The target is the phosphohistidine phosphatase SixA from Verrucomicrobiota.

Target sequence: MELIILRHGKAEAHGHPLGDGARELIDRGRKQARHAGNLLKKAGMVPDLVLTSPLVRTRQTAEEFCKAAEIDEALVQPWLACGMQPERAMSELAGFSEFQRVAIVGHEPDLSELIRWLLGASGLIEFKTGTLACLEIHPPSRAGTLLYMVPPKLA

Starting binder sequence: MAREVEITEEDREEVFRIFQEELSLSKERRVDATFVDSKGRVRKARLLRFEAGDVILIGIKTDNDLEYDVMFRKVGDGYEVTVRKFVLT

This is the structural model for those sequences.
Amino acid sequence: MELIILRHGKAEAHGHPLGDGARELIDRGRKQARHAGNLLKKAGMVPDLVLTSPLVRTRQTAEEFCKAAEIDEALVQPWLACGMQPERAMSELAGFSEFQRVAIVGHEPDLSELIRWLLGASGLIEFKTGTLACLEIHPPSRAGTLLYMVPPKLA
Amino acid sequence: MAREVEITEEDREEVFRIFQEELSLSKERRVDATFVDSKGRVRKARLLRFEAGDVILIGIKTDNDLEYDVMFRKVGDGYEVTVRKFVLT
């Protein structure tokens, strides 16, 4: 399985009256998501399935990404919410193993922790808002190969 | 927010009603459906079909903030069916 990893776009500041889960993307965050979708569309590398964290900012990121990539909308997966554990993520992704290219939309530091855990790396990964990464993975196995990583300014 | 909740027999029956009312679903990637829930209320749902190898995944998004993932996995001459329910809050 090729796993595309997308951090949600830039969102409103903390302190939303309805709680953190209700924070929305700002215009720059929507642009970041669209640029990511356009990049993969132009490259012929769009995912077969998009899975999103249930938080508003991640669902909005997935929506803009899917529209720009001209693919079907994302499905919500609660295990992608803040606090995602690498072992749980790989167990859940094993259920989608027939899909050749799957995208997940999630949060820092969870996404960086998953990548480090899969690669056996101890280094710091800077995963800015709107960053794309792609790994070859074999869920539920703890193994992966980093195929590419694209920061939002290059998209 | 969303959370996964336990599937009930009522939830399974609701999924079956949605599928029975949308007989054309087997070929279309996206279908908008109208169905009657177990309480007799008219509901709307969007059905999204994803296929890969021996798997058909149907995402069902209702107008009352429910989402179902229905996975059909080919096993021998039949299908293994799994249903997961999520409540969006």

All structures and outcomes described here are predicted by a model, and none was measured in an experiment.

The first step makes two swaps in the binder, A52G and E67W. A52, on the second strand, rests against the target's E98 and F99, while E67, on the fourth strand, hydrogen-bonds to the backbone of the target's V76. With both swaps the modelled interaction gets stronger, and this variant becomes the parent sequence, the design on which further swaps are made. G52 only grazes E98 and F99, but the binder's nearby D54 gains a backbone hydrogen bond to E98. W67 trades its predecessor's hydrogen bond for packing against V76, and the binder's E4 comes near the like-charged E92 of the target. Glycine may let the adjoining loop settle closer, or tryptophan may add useful surface; this step alone cannot separate the two.

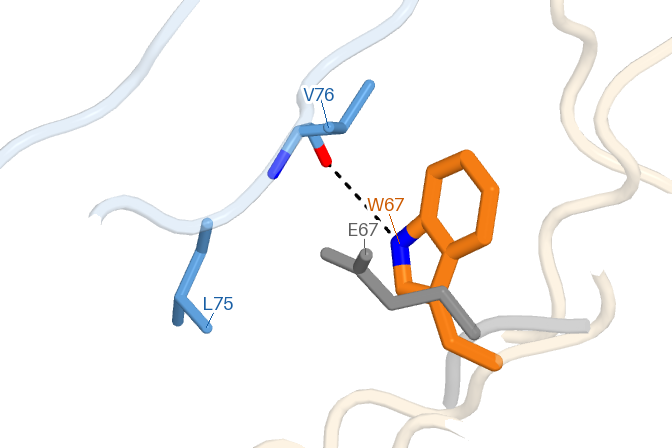
E67W, with the old side chain in gray, the new one in orange, and the target's L75 and V76 in blue. These views use one predicted model apiece and draw its polar contacts as dashes; the discussion ignores those that don't recur across predictions.

The second step is D69E, on the binder's fourth strand, where the aspartate hydrogen-bonds to the target's Q77. Computed binding goes down sharply, and the swap is dropped. E69 loses that bond and only brushes the target's L75 and V76. The whole binder shifts, and its F50 loses contact with the target's D72. Glutamate has the same charge as aspartate and is one methylene longer, so the likely problem is that the extra reach does not fit in this parent sequence.

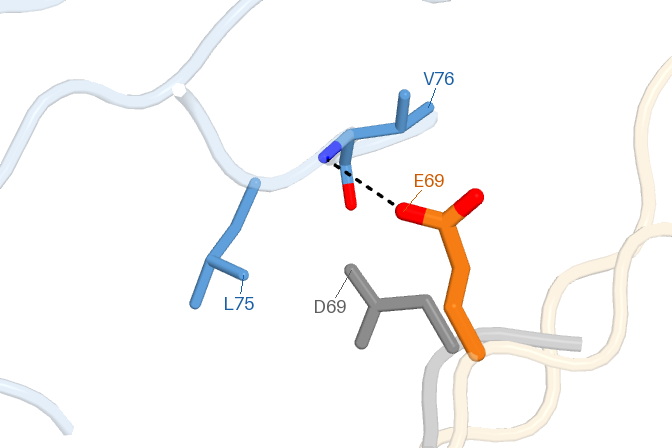
D69E beside the target's L75 and V76, with the old binder laid onto the new pose.

The third step combines M1T and R73Q. M1, at the binder's N-terminus, touches the target's L55, and R73, on the fourth strand, forms a salt bridge with the target's E98. The pair is predicted to destabilize the complex greatly, so neither is kept. The binder now sits in a different pose, with T1 lying against the target's D48 and D72 and hydrogen-bonding to both, while Q73 has no lasting partner. Losing the salt bridge could have loosened the original arrangement, or the new terminus could favor another. New hydrogen bonds evidently do not guarantee a better interface.

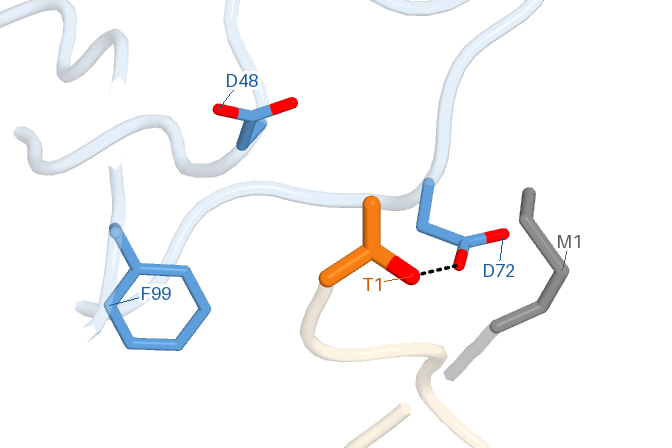
M1T with the target's D48, D72 and F99, the old binder laid onto the new pose.

In the fourth step the swaps are L48I and F86M. The binder's L48, on the second strand, lies against the target's E73, and F86, on the fifth, against the target's P78. The modelled interface deteriorates badly, and the parent sequence stays as it is. I48 touches both D72 and E73 of the target, and M86 still meets P78. Elsewhere the binder's F50 loses D72, and its R84 gains a hydrogen bond to the target's Q77. These modest changes do not readily explain so large a loss. A flexible methionine may cover proline less well than an aromatic ring does, or the branched isoleucine may disturb F50, but neither swap is tested alone.

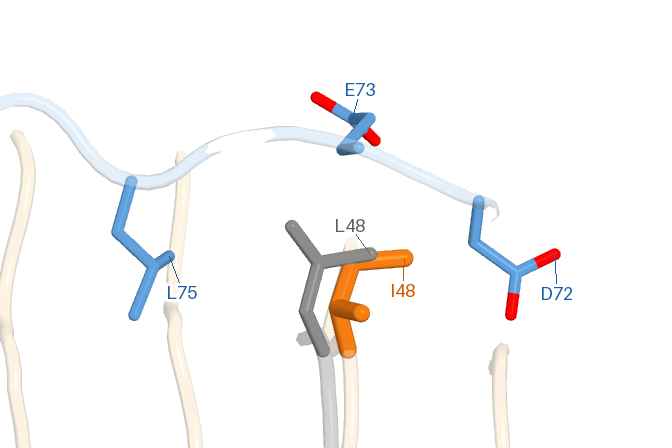
L48I and the target's D72, E73 and L75.

The fifth step, W67Q, replaces the fourth-strand tryptophan that leans on the target's V76. Computed binding goes up by a large margin, and Q67 joins G52 in the parent sequence. The glutamine fits against both L75 and V76 and hydrogen-bonds to the V76 backbone, while the binder's K61 also gains contact with L75. This target loop offers nonpolar side chains alongside accessible backbone. A slender side chain with an amide tip probably suits it because it can use both, whereas the bulky tryptophan supplies only packing.

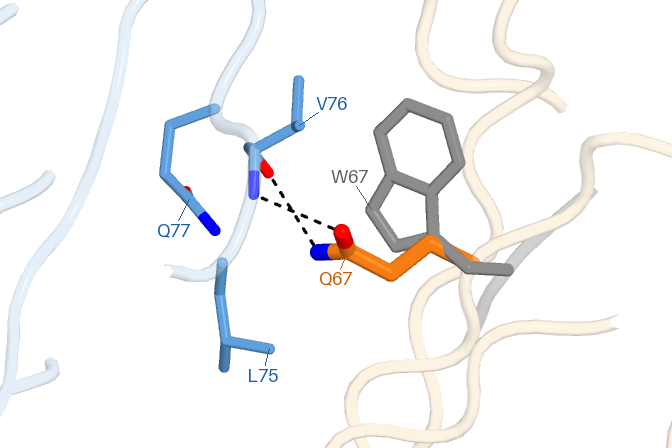
W67Q and the target's L75, V76 and Q77.

The sixth step, N64D, changes a binder loop residue that has no steady contact with the target. The modelled interaction is essentially unchanged, and N64 is retained. The aspartate finds no partner either, which probably explains why its charge is tolerated. The binder's K61 stops touching the target's L75, a hint that this contact was not the main source of the previous gain.

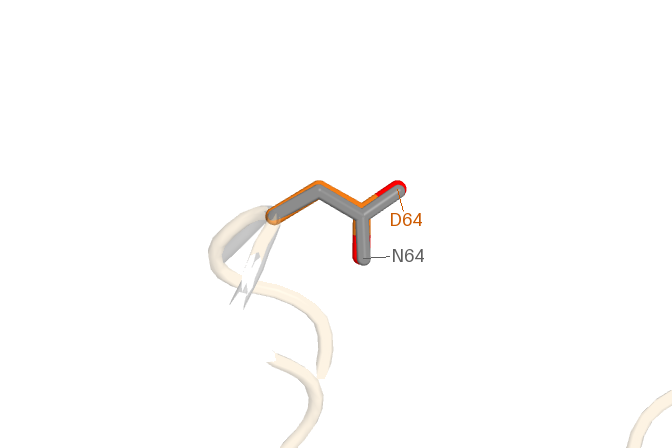
N64D, with no target residue close enough to be drawn.

The seventh step makes the D69E swap again, now in a parent sequence carrying Q67. As before, the binder's D69 hydrogen-bonds to the target's Q77. This time computed binding holds about level, and the parent sequence keeps D69. E69 preserves the bond to Q77 and also reaches the target's L75, although the binder's L57 loses its own contact with L75. The only sequence difference from the second step is at position 67, two residues away and thus on the same face of the strand. Glutamine plausibly leaves the longer side chain room to reach Q77 where tryptophan does not. The cost of a swap can depend heavily on its neighbors.

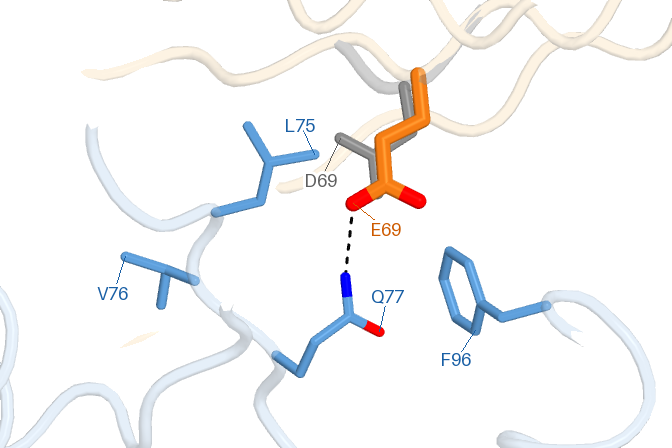
D69E with the target's L75, V76, Q77 and F96.

The eighth step is Q67E, which puts the starting residue back where glutamine touches the target's L75 and V76 and bonds to the V76 backbone. The modelled interaction gets weaker, so Q67 stays. Glutamate makes the same contacts, which points to charge as the likely difference: a carboxylate is costlier to shield from water than an amide, and this stretch of the target is already acidic at D72 and E73. This variant is also simply the starting binder plus A52G. It trails Q67 by less than the tryptophan version does, which suggests indirectly that A52G supplied the gain in the first step.

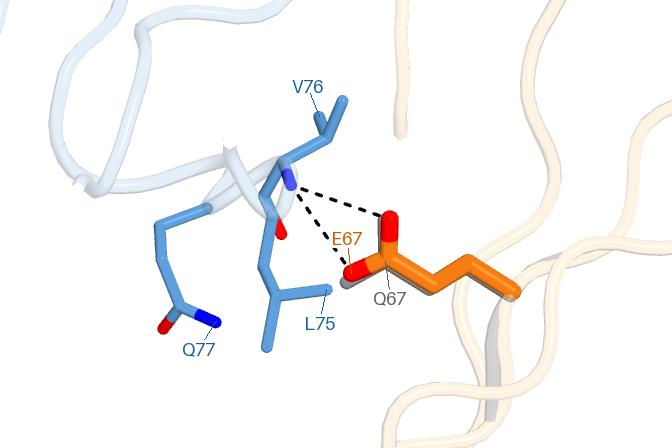
Q67E and the target's L75, V76 and Q77.

The ninth step, I18S, lies in the binder's first helix, where the isoleucine makes no consistent contact with the target. The swap is predicted to stabilize the complex, and S18 is carried forward. The serine has no steady target contact either, so the contacts do not explain the gain. A small polar residue might alter how the helix sits within the binder, but that is conjecture.

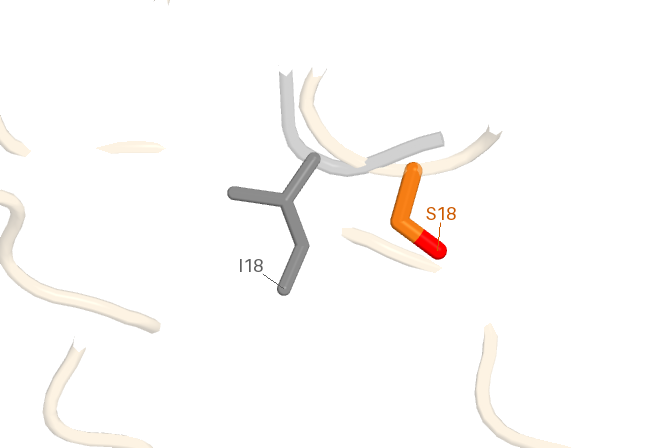
I18S, with no target residue near enough to appear.

The tenth step pairs G59E with L88R. G59, on the binder's third strand, is only just in contact with the target's L75, and L88, in the C-terminal loop, rests on the target's V76. Computed binding goes down steeply, and both swaps are discarded. The model cannot place this variant on the target with confidence, so there are no new contacts to interpret. Both swaps bring large charged groups to nonpolar target residues. Glutamate may crowd L75 where glycine leaves space, and arginine may be a poor substitute for leucine against V76; either or both could be responsible.

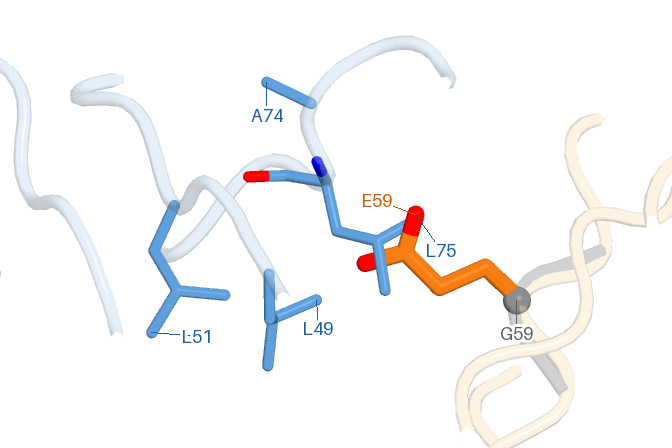
G59E near the target's L49, L51, A74 and L75, with the variant laid onto the earlier design's pose.

The eleventh step is R3K, in the binder's N-terminal loop, where the arginine skims the target's P78. The modelled interface neither improves nor deteriorates appreciably, and R3 remains. Lysine makes the same glancing contact. The swap preserves a long, positive side chain at the edge of the site, so it probably changes little that the target encounters.

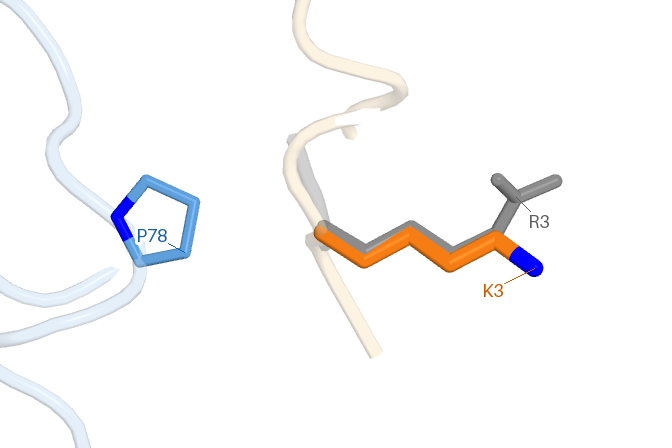
R3K and the target's P78.

The twelfth step, R30L, is on the binder's first strand, at an arginine with no regular partner on the target. The modelled interaction gets much weaker, and the swap is rejected. No reliable bound arrangement emerges, and there is no lost direct contact to account for that. R30 may support the binder's own fold, help position the neighboring R29 for its salt bridge with the target's D72, or add longer-range attraction to an acidic surface. Compared with I18S, this shows how differently positions outside the interface can behave.

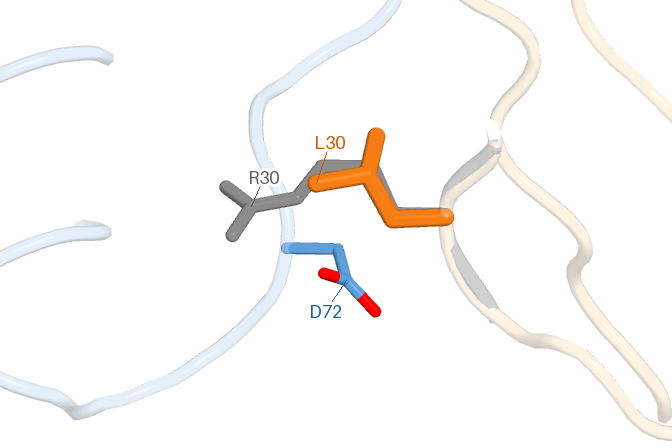
R30L and the target's D72, with the variant laid onto the earlier design's pose.

The thirteenth step makes the swap L88F, at the binder loop leucine that contacts the target's V76. Computed binding stays about where it was, and the parent sequence keeps leucine. Phenylalanine lies against V76 in the same way, so either nonpolar side chain seems adequate, with no reward for the larger one. This does not settle whether arginine was at fault in the tenth step.

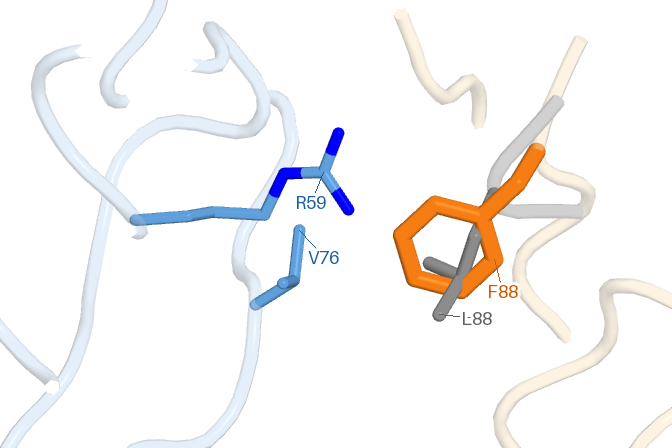
L88F with the target's R59 and V76.

The fourteenth step is D54N, in the loop between the binder's second and third strands. D54 makes a backbone hydrogen bond to the target's E98, while its negative charge sits close to that of E98. The predicted stability of the complex hardly moves, and the swap is not adopted. N54 keeps the hydrogen bond and removes the like-charge pairing. The repulsion therefore seems to cost little, perhaps because water screens it.

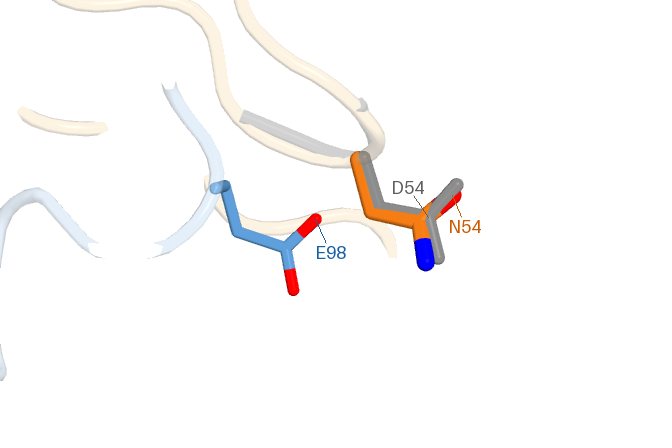
D54N and the target's E98.

The fifteenth step combines V31K and D54K. V31, on the binder's first strand, has no steady target contact, and D54 again has its backbone bond and like charge next to the target's E98. The modelled interaction is about as strong as before, so the parent sequence is unchanged. K31 finds no partner, and K54 keeps the backbone bond without forming a salt bridge. Meanwhile the binder's R73 gives up its salt bridge with E98 and hydrogen-bonds to the backbone of the target's G95. Opposing effects could be cancelling, but the similar results with aspartate, asparagine and lysine suggest that position 54 works mainly through its backbone.

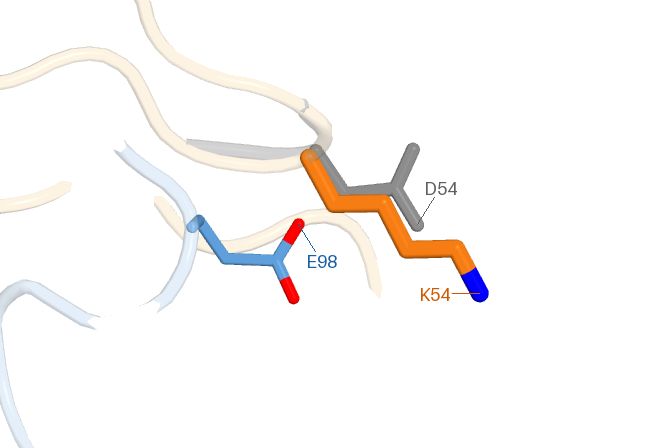
D54K and the target's E98.

The best design overall is the parent sequence established in the ninth step. It differs from the starting binder by I18S, A52G and E67Q, its computed binding is far stronger, and its interface is predicted with confidence.

Final binder sequence: MAREVEITEEDREEVFRSFQEELSLSKERRVDATFVDSKGRVRKARLLRFEGGDVILIGIKTDNDLQYDVMFRKVGDGYEVTVRKFVLT

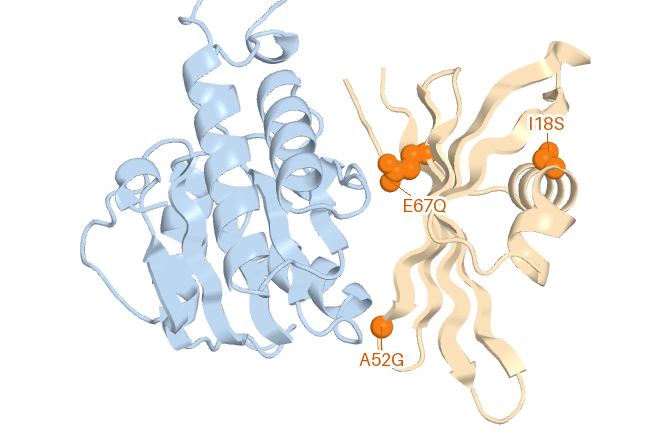
The whole final complex, with the target in pale blue, the binder in pale orange, and the side chains that differ from the start as orange spheres.

Against this target, the predictions favor a binder sheet with a nonpolar center. The binder's F50, V55, L57 and M71 together cover the target's L49, L75, F96 and F99, although none of these binder positions is varied here. Beside them, the binder's F86 meets the target's P78, and either leucine or phenylalanine at position 88 covers V76. The clearest preference lies along the target loop from L75 to Q77. At binder position 67, neutral glutamine, which both packs and hydrogen-bonds to the backbone, does better than glutamate and much better than tryptophan. Position 69 appears to need a side chain that can bond to Q77, which aspartate does in both backgrounds and glutamate does beside Q67 but not beside W67.

Around this center, the favored design answers the target's acidic residues with positive ones: binder R29 pairs with D72, R46 and K61 with E73, R73 with E98, and R84 with E92. The R73 bridge can be exchanged for a backbone hydrogen bond without evident net cost. Near the target's E98, the best design has glycine at binder position 52 and backbone hydrogen bonds from positions 53 and 54, with the charge at 54 seeming to matter little. Away from the interface, the predictions favor serine over isoleucine at 18 and arginine over leucine at 30, for reasons the contacts do not reveal. They argue against bringing charges to the target's L75 and V76 through G59E with L88R, and against M1T with R73Q and L48I with F86M, though each of these warnings applies to the pair and cannot be pinned on one swap.